Interviewer: What is the target?

Designer: It is YceD, the large ribosomal RNA subunit accumulation protein, from a Gammaproteobacteria bacterium. The binder is a 67-residue, three-helix miniprotein. All structures and binding outcomes here are computational predictions, not measurements.

Interviewer: The target sequence is: MTEVTPQHSLNPGDLARARASVEYRVVPDAFVRLGTAVARHEEAVTVGLRFAPVRGGGIRVRGMASTTVIAACQTCLEELQLTLAAEIDLLLHSEAEVLEAQPIDQDTLQYAEGVLGCTDLVEDQLLLELPMVPRHGTDCMDTLDYTAPPAPELRRSSPFDALRDIDLPV

The starting binder is: DEIKEFIKKYAIIILKIFDEIAKKKTGSVKLKKKLEEWKEYAKKSDVNDPFPIKIINQLEKLIKKID

In silico complex, binder last:
Amino acid sequence: MTEVTPQHSLNPGDLARARASVEYRVVPDAFVRLGTAVARHEEAVTVGLRFAPVRGGGIRVRGMASTTVIAACQTCLEELQLTLAAEIDLLLHSEAEVLEAQPIDQDTLQYAEGVLGCTDLVEDQLLLELPMVPRHGTDCMDTLDYTAPPAPELRRSSPFDALRDIDLPV
Amino acid sequence: DEIKEFIKKYAIIILKIFDEIAKKKTGSVKLKKKLEEWKEYAKKSDVNDPFPIKIINQLEKLIKKID
Repeated sequence: MTEVTPQHSLNPGDLARARASVEYRVVPDAFVRLGTAVARHEEAVTVGLRFAPVRGGGIRVRGMASTTVIAACQTCLEELQLTLAAEIDLLLHSEAEVLEAQPIDQDTLQYAEGVLGCTDLVEDQLLLELPMVPRHGTDCMDTLDYTAPPAPELRRSSPFDALRDIDLPV
Repeated sequence: DEIKEFIKKYAIIILKIFDEIAKKKTGSVKLKKKLEEWKEYAKKSDVNDPFPIKIINQLEKLIKKID
């Protein structure tokens, strides 16, 4: 029932002062970068976020985002449904020096004030959940060892074997 | 042949996206972990082939952007 626009935007400052929680769904069209990495994205992304102030003037954003996408299996090229579920735990702060001083296990986002489009934040987290080698677990493989990697070289082929003939970005 | 081309396309898209995410620092912890896993995977390719060295160098550049 709950629908949201592709430009769903929030004010983290206001939400943090209220210690608010928000829950919403975003249509797939809002996630252009995710769409370039998969074959199809047809399920709305479900987002739940909590906002709280922290000492030092920052904002803690915690929550979850989830969706499903259709990718191509790298073994058989048939469609493969992937569930993407991202845990979100970010510290927002205006000062880069403060963000750099955070513990190694704290993700950060530079944010000063005003309205923030949360779609890019959510999309980044979902993109990081994409597997390195999208493939089916069982039915499209004719190998005997579909549950464990080969000991000497992980596998007979890697996703990078196909890159030998091209220049890579950067 | 078709599979090889798809694998190339996916890798190019994902690496470009990861480079963009590295500039933002919004998922530095997760991204660094994923890049280190990819680097280790690439190291187990033929080490005498200059192609794996190129992949490793690109992955290391991305990791430095996170720092």

What is the site like?

Designer: It includes a target helix bearing Asp124, Leu127, Leu128 and Glu129, then a largely nonpolar loop from Leu130 to Pro134. The target's Gln74, Leu77 and Asp107 also contribute, as does a stretch around Phe160. Each variant is compared with the reference, the best design so far.

Interviewer: In the binder's third helix, Phe51 rests on the target's Phe160, Leu163 and Arg164, while Gln58 touches Leu168 and hydrogen-bonds to Val170's backbone. What are Phe51 to Met and Gln58 to Met likely to do to binding?

Designer: Likely nothing, so the reference stands. Met51 keeps only Phe160, and Met58 still packs but loses the hydrogen bond. The lost contacts seem to matter little.

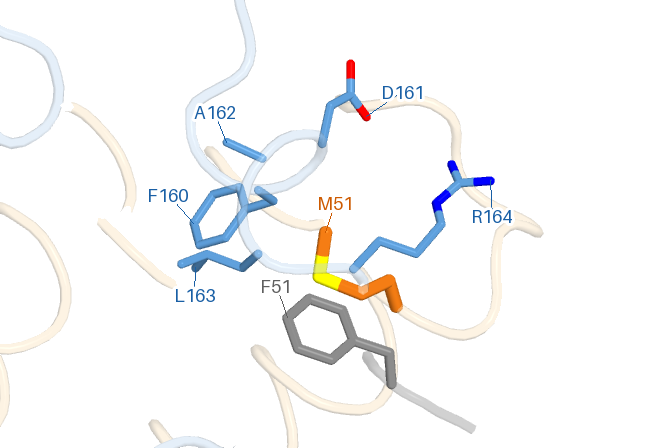
Phe51 to Met near Phe160, Leu163 and Arg164, with the old side chain gray, the new one orange and target residues blue. In every panel, a dashed line is a polar contact in that particular model; some don't hold up in repeat predictions, and the text doesn't count them.

Interviewer: The binder's Lys4, in the first helix, touches the target's Ala162 and forms a salt bridge with Asp165. Is binding gained or reduced with Lys4 to Tyr?

Designer: Neither; it's predicted to be unchanged, and Lys4 stays. The tyrosine only grazes the target's Ser157, Asp161 and Ala162, so the salt bridge appears dispensable.

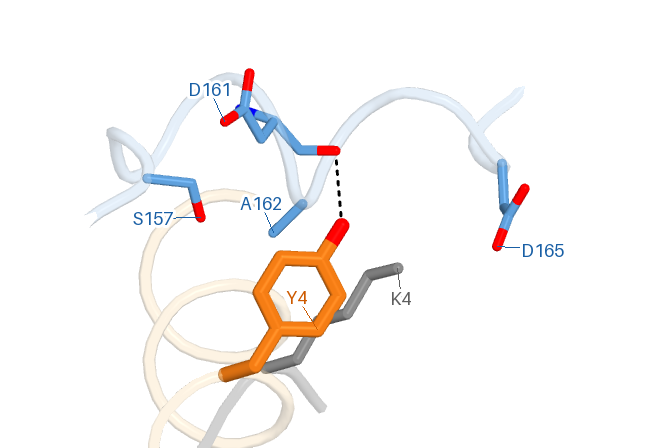
Lys4 to Tyr beside the target's Ser157, Asp161, Ala162 and Asp165.

Interviewer: In the binder's second helix, Trp38 and Tyr41 both lie against the target's Met132 and Phe160, and Tyr41 also touches Pro159. How do Trp38 to Lys and Tyr41 to Glu affect recognition?

Designer: Predicted recognition improves, and this becomes the reference. The binder shifts, with Lys38 hydrogen-bonding to the target backbone at Leu128 and Leu130, and Glu41 at Met132 and Val133. Both also pack against Met132. Long polar side chains may suit a loop that offers both nonpolar surface and free backbone groups, though the pair shares the credit.

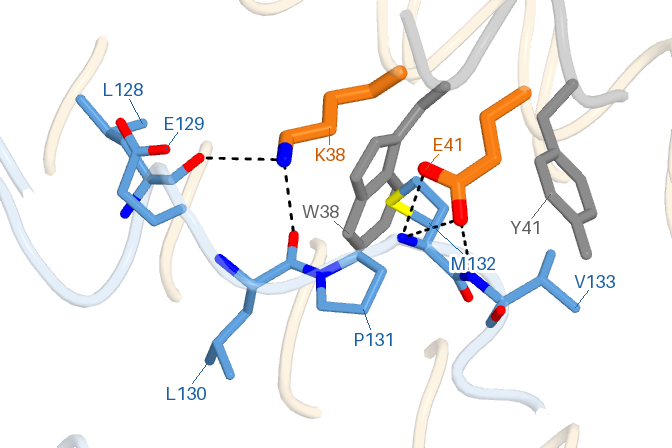
Trp38 to Lys and Tyr41 to Glu along the target's Leu128 to Val133.

Interviewer: The binder's Glu2 brushes the target's Leu77, and Lys38 has those backbone bonds. With Glu2 to Lys and Lys38 to Trp, is the variant a weaker or stronger partner?

Designer: Weaker, the prediction suggests, so neither is kept. Lys2 still brushes Leu77. Trp38 touches Met132 but makes neither hydrogen bond, and the binder moves. Losing those bonds is a plausible cause, although position 2 could contribute.

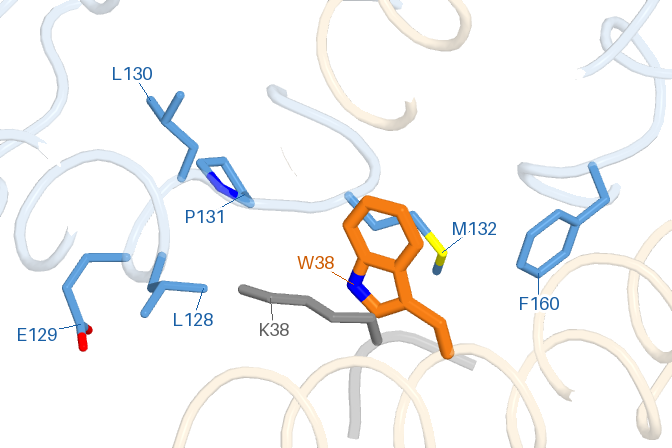
Lys38 to Trp near the target's Leu128, Leu130, Met132 and Phe160.

Interviewer: In the binder's first helix, Ile7 meets the target's Gln74, and Phe18 sits on Leu128 and Met132. What are Ile7 to Leu and Phe18 to Gln likely to do?

Designer: Likely diminish binding a great deal, so both are dropped. The binder settles differently, with Leu7 still on Gln74 but Gln18 hardly reaching Leu128. Putting a polar amide against a nonpolar patch is the likelier problem, but the substitutions aren't separated.

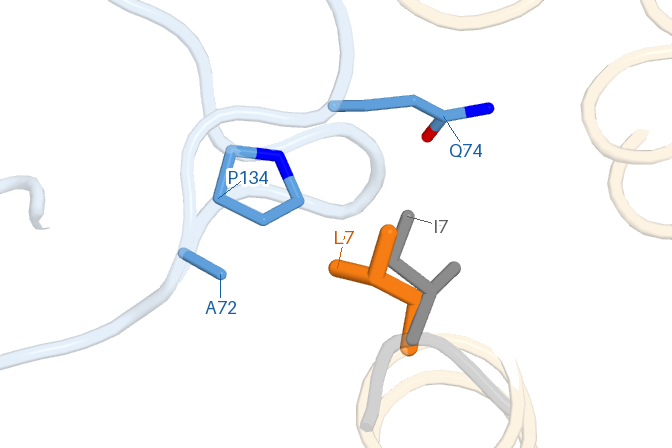
Ile7 to Leu near the target's Ala72, Gln74 and Pro134.

Interviewer: In the current reference, the binder's Lys4 has no lasting contact. Is binding gained or reduced with Lys4 to Tyr here?

Designer: Neither, as modelled, and the reference holds. Tyr4 finds no steady partner either. The binder's Ser28 and Val29 gain backbone hydrogen bonds to the target's Asp107, without evident benefit.

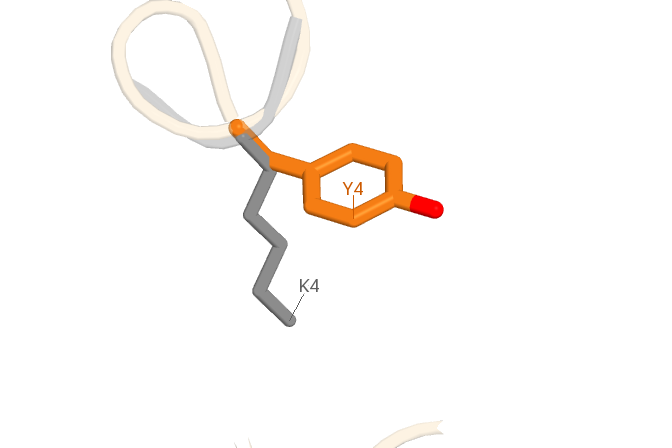
Lys4 to Tyr, with no target residue close enough to be drawn.

Interviewer: Phe6, in the binder's first helix, leans on the target's Leu77, and Gly27, in the following loop, just reaches Ile104. Help me understand the effect of Phe6 to Leu and Gly27 to Leu on recognition.

Designer: Recognition is predicted to improve, and both enter the reference. In a shifted pose, Leu6 has no steady contact, while Leu27 nestles against the target's Asp107, Asp124, Gln125 and Leu128. The binder's Ser28 and Val29 bond to Asp107 too. Filling space that glycine leaves empty may explain the gain, though Leu27 isn't tested alone.

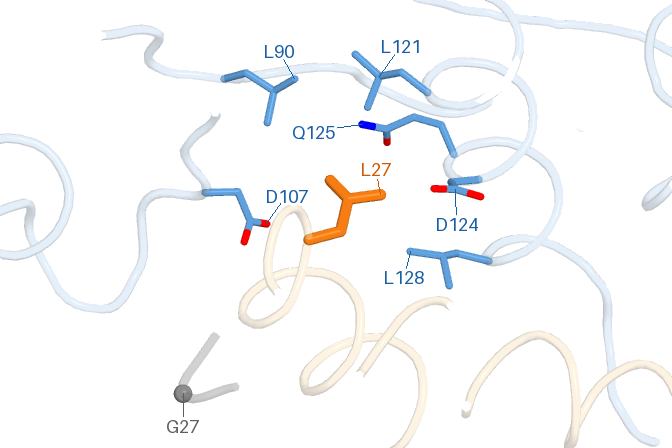
Gly27 to Leu among the target's Asp107, Asp124, Gln125 and Leu128.

Interviewer: In the binder's second helix, Lys30 hydrogen-bonds with the target's Glu87, Asp107 and Gln125 and packs against Leu128. Glu41 now only skims Val133. Do Lys30 to Leu and Glu41 to Arg make a weaker or stronger partner?

Designer: Much weaker, by prediction, and both are discarded. The variant has no reliable placement, so its contacts can't be read. Leucine lacks lysine's amine for this polar, acidic spot, and arginine reverses the charge at position 41. Either could be responsible.

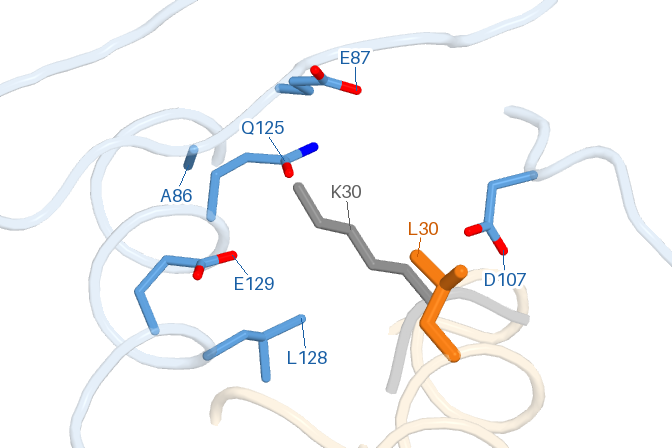
Lys30 to Leu, overlaid on the earlier pose, near the target's Glu87, Asp107, Gln125 and Glu129.

Interviewer: In the binder's third helix, Phe51 now lightly touches the target's Gln74, and Leu59 grazes Met132. What's the likely effect of Phe51 to Leu with Leu59 to Thr?

Designer: Likely a large loss of binding, so neither carries forward. Neither new residue holds a contact, but losing such faint ones hardly explains it. Perhaps the smaller side chains weaken the binder's own core.

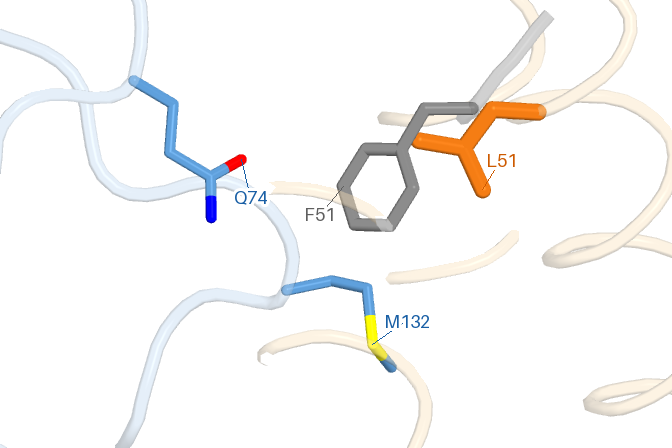
Phe51 to Leu near the target's Gln74 and Met132.

Interviewer: In the binder's second helix, Leu31 lies on the target's Leu128, and Lys34 pairs with Glu129. Is binding gained or reduced with Leu31 to Glu and Lys34 to Arg?

Designer: Sharply reduced in the prediction, so the reference stays. Glu31 still touches Leu128 and Arg34 keeps the salt bridge, but the binder shifts and its Ser28 and Val29 lose their bonds to the target's Asp107. A carboxylate on nonpolar surface near acidic residues may be unfavorable, though arginine's bulk could also matter.

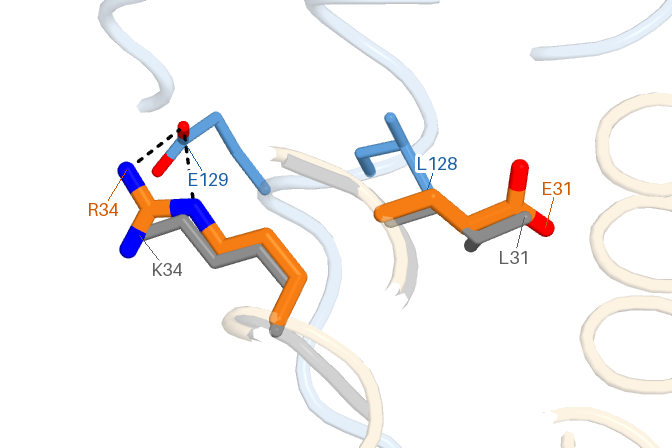
Leu31 to Glu and Lys34 to Arg beside the target's Leu128 and Glu129.

Interviewer: Asp1, at the binder's tip, has only a glancing contact with the target's Leu77. How does Asp1 to Ser affect recognition?

Designer: Computed recognition improves, making this the reference. Ser1 has no consistent partner, so the contacts don't explain the gain.

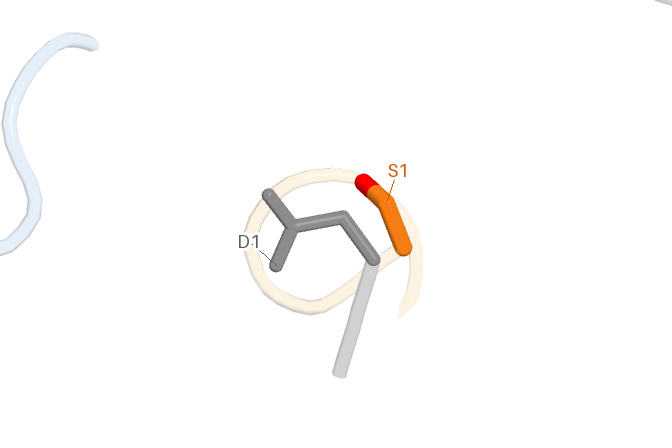
Asp1 to Ser, with no target residue near enough to be shown.

Interviewer: The binder's loop residue Thr26 rests against the target's Leu109. Is the Thr26 to Gly variant a weaker or stronger partner?

Designer: Apparently neither, in the model, and Thr26 remains. Gly26 trades that packing for a backbone hydrogen bond with the target's Thr108, while the binder's Leu27 loses touch with Gln125. The changes may roughly cancel.

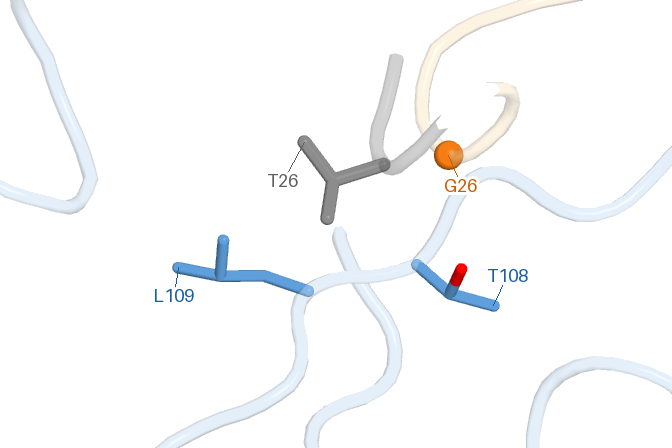
Thr26 to Gly next to the target's Thr108 and Leu109.

Interviewer: Tyr10, in the binder's first helix, hydrogen-bonds to the backbone of the target's Pro131 and packs against Met132 and Pro134. What's Tyr10 to Asn likely to do?

Designer: Likely diminish binding greatly, so Tyr10 stays. The binder repositions, and Asn10 bonds to Met132's backbone but loses the packing. As a lone substitution, this suggests a hydrogen bond isn't enough without the ring's reach and surface.

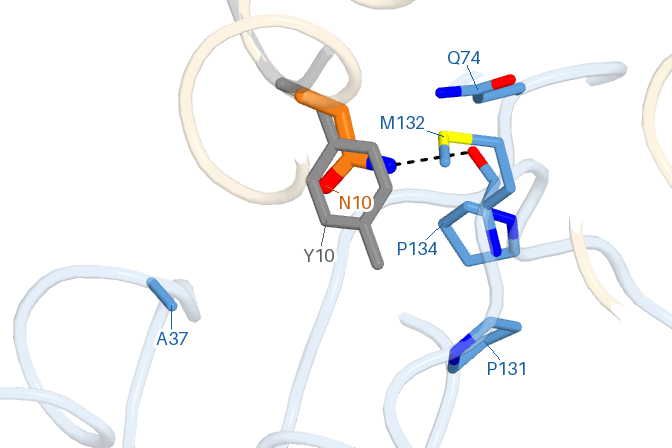
Tyr10 to Asn near the target's Pro131, Met132 and Pro134.

Interviewer: Neither the binder's Lys4 nor Val47, in the loop before its third helix, has a steady contact. Is binding gained or reduced with Lys4 to Tyr and Val47 to Tyr?

Designer: Neither; it's expected to stay level, and they aren't adopted. In a shifted pose, Tyr4 meets the target's Pro159 and Phe160, and Tyr47 packs against and hydrogen-bonds to Arg135. These contacts seem to add little overall.

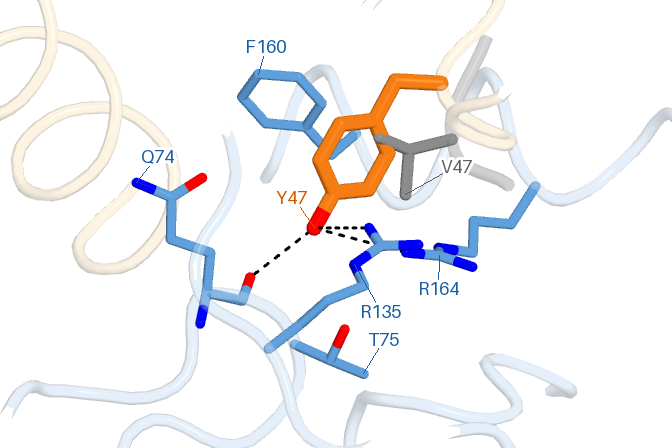
Val47 to Tyr near the target's Thr75, Arg135 and Phe160.

Interviewer: And how does Val47 to Tyr alone affect recognition, starting from that same unengaged valine?

Designer: Predicted recognition looks essentially the same, so Val47 stays. Tyr47 hydrogen-bonds to the target's Thr75 and Arg135 and touches Phe160. Such bonds may merely replace ones with water.

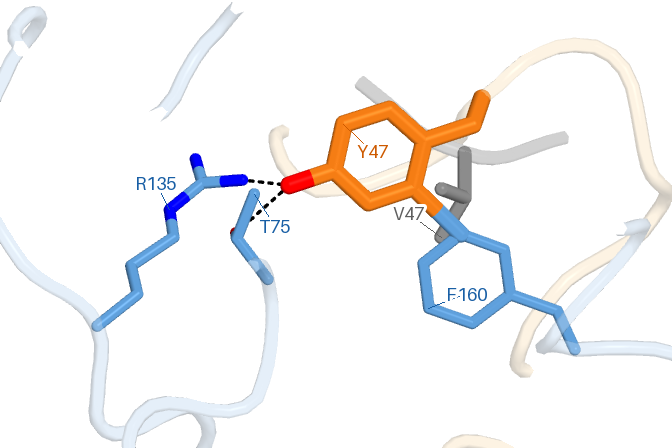
Val47 to Tyr beside the target's Thr75, Arg135 and Phe160.

Interviewer: The binder's Leu6 now packs against the target's Ala72, Gln74 and Leu77. Is the Leu6 to Glu variant weaker or stronger?

Designer: Apparently neither, by prediction, and Leu6 is retained. Glu6 still touches Ala72 and Leu77, perhaps using its carbon chain while the charge faces water.

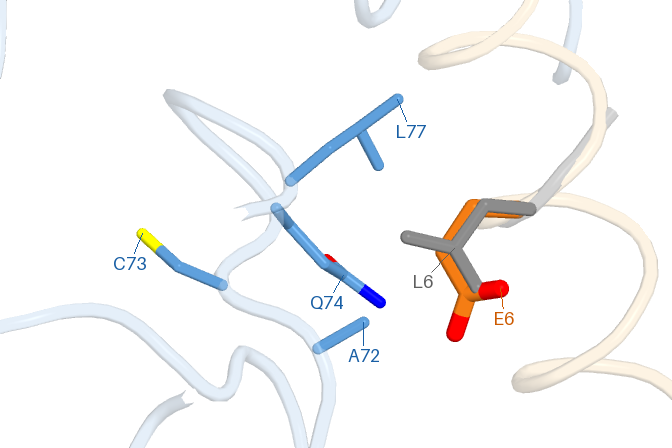
Leu6 to Glu near the target's Ala72, Gln74 and Leu77.

Interviewer: Val29, early in the binder's second helix, touches the target's Asp105 and Asp107 and bonds to the latter through its backbone. Lys4 remains unengaged. What are Lys4 to Tyr and Val29 to Phe likely to do to binding?

Designer: Likely nothing, leaving the reference in place. The pose moves, and Tyr4 skims the target's Pro149 and Ser157. Phe29 keeps the Asp105 contact and the backbone bond, which presumably needs no particular side chain.

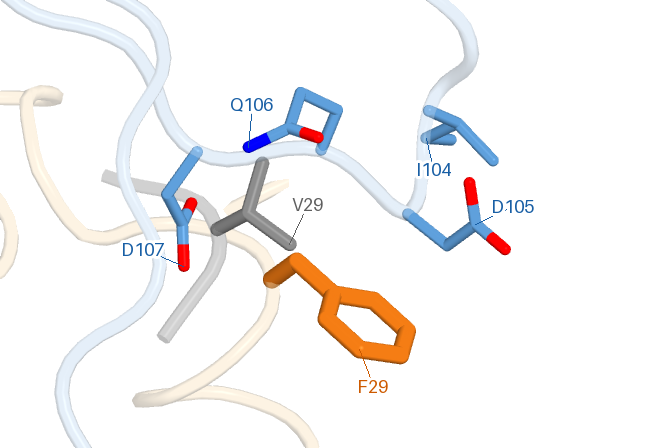
Val29 to Phe beside the target's Ile104 to Asp107.

Interviewer: Which design comes out best?

Designer: The one carrying Asp1 to Ser, Phe6 to Leu, Gly27 to Leu, Trp38 to Lys and Tyr41 to Glu. It is predicted to bind far better than the start, with a confidently modelled interface.

Its sequence is: SEIKELIKKYAIIILKIFDEIAKKKTLSVKLKKKLEEKKEEAKKSDVNDPFPIKIINQLEKLIKKID

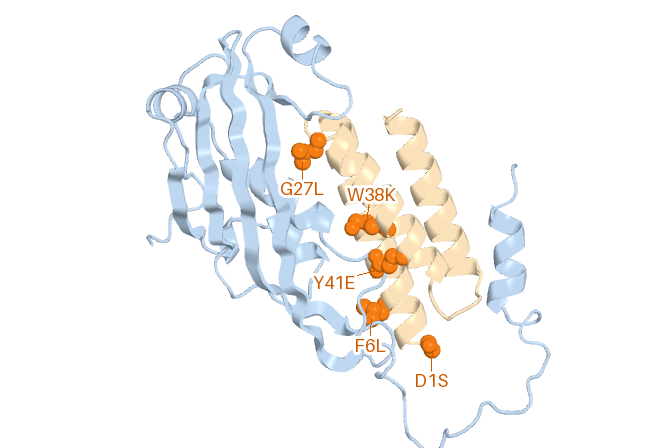
The final complex, with the target pale blue, the binder pale orange and side chains that differ from the start as orange spheres.

Interviewer: So what does this target want from a binder?

Designer: The predictions favor tyrosine at binder position 10, against the target's Pro131 to Pro134, and long polar side chains, Lys38 and Glu41, reaching the backbone from Leu128 to Val133. From paired substitutions, they also tentatively favor nonpolar Phe18 and Leu31 on the target's Leu128, Leu27 beside Asp107 and Asp124, and Lys30 near Glu87 and Gln125. Ser1 is preferred for unclear reasons.

Binder positions 4, 6, 26, 29 and 47 tolerate the changes tried, and extra contacts toward the target's Phe160 bring no predicted gain. The predictions argue against shortening Tyr10 and, less certainly, against polar replacements at 18 or 31, removing Lys30's charge, or shrinking Phe51 and Leu59 together.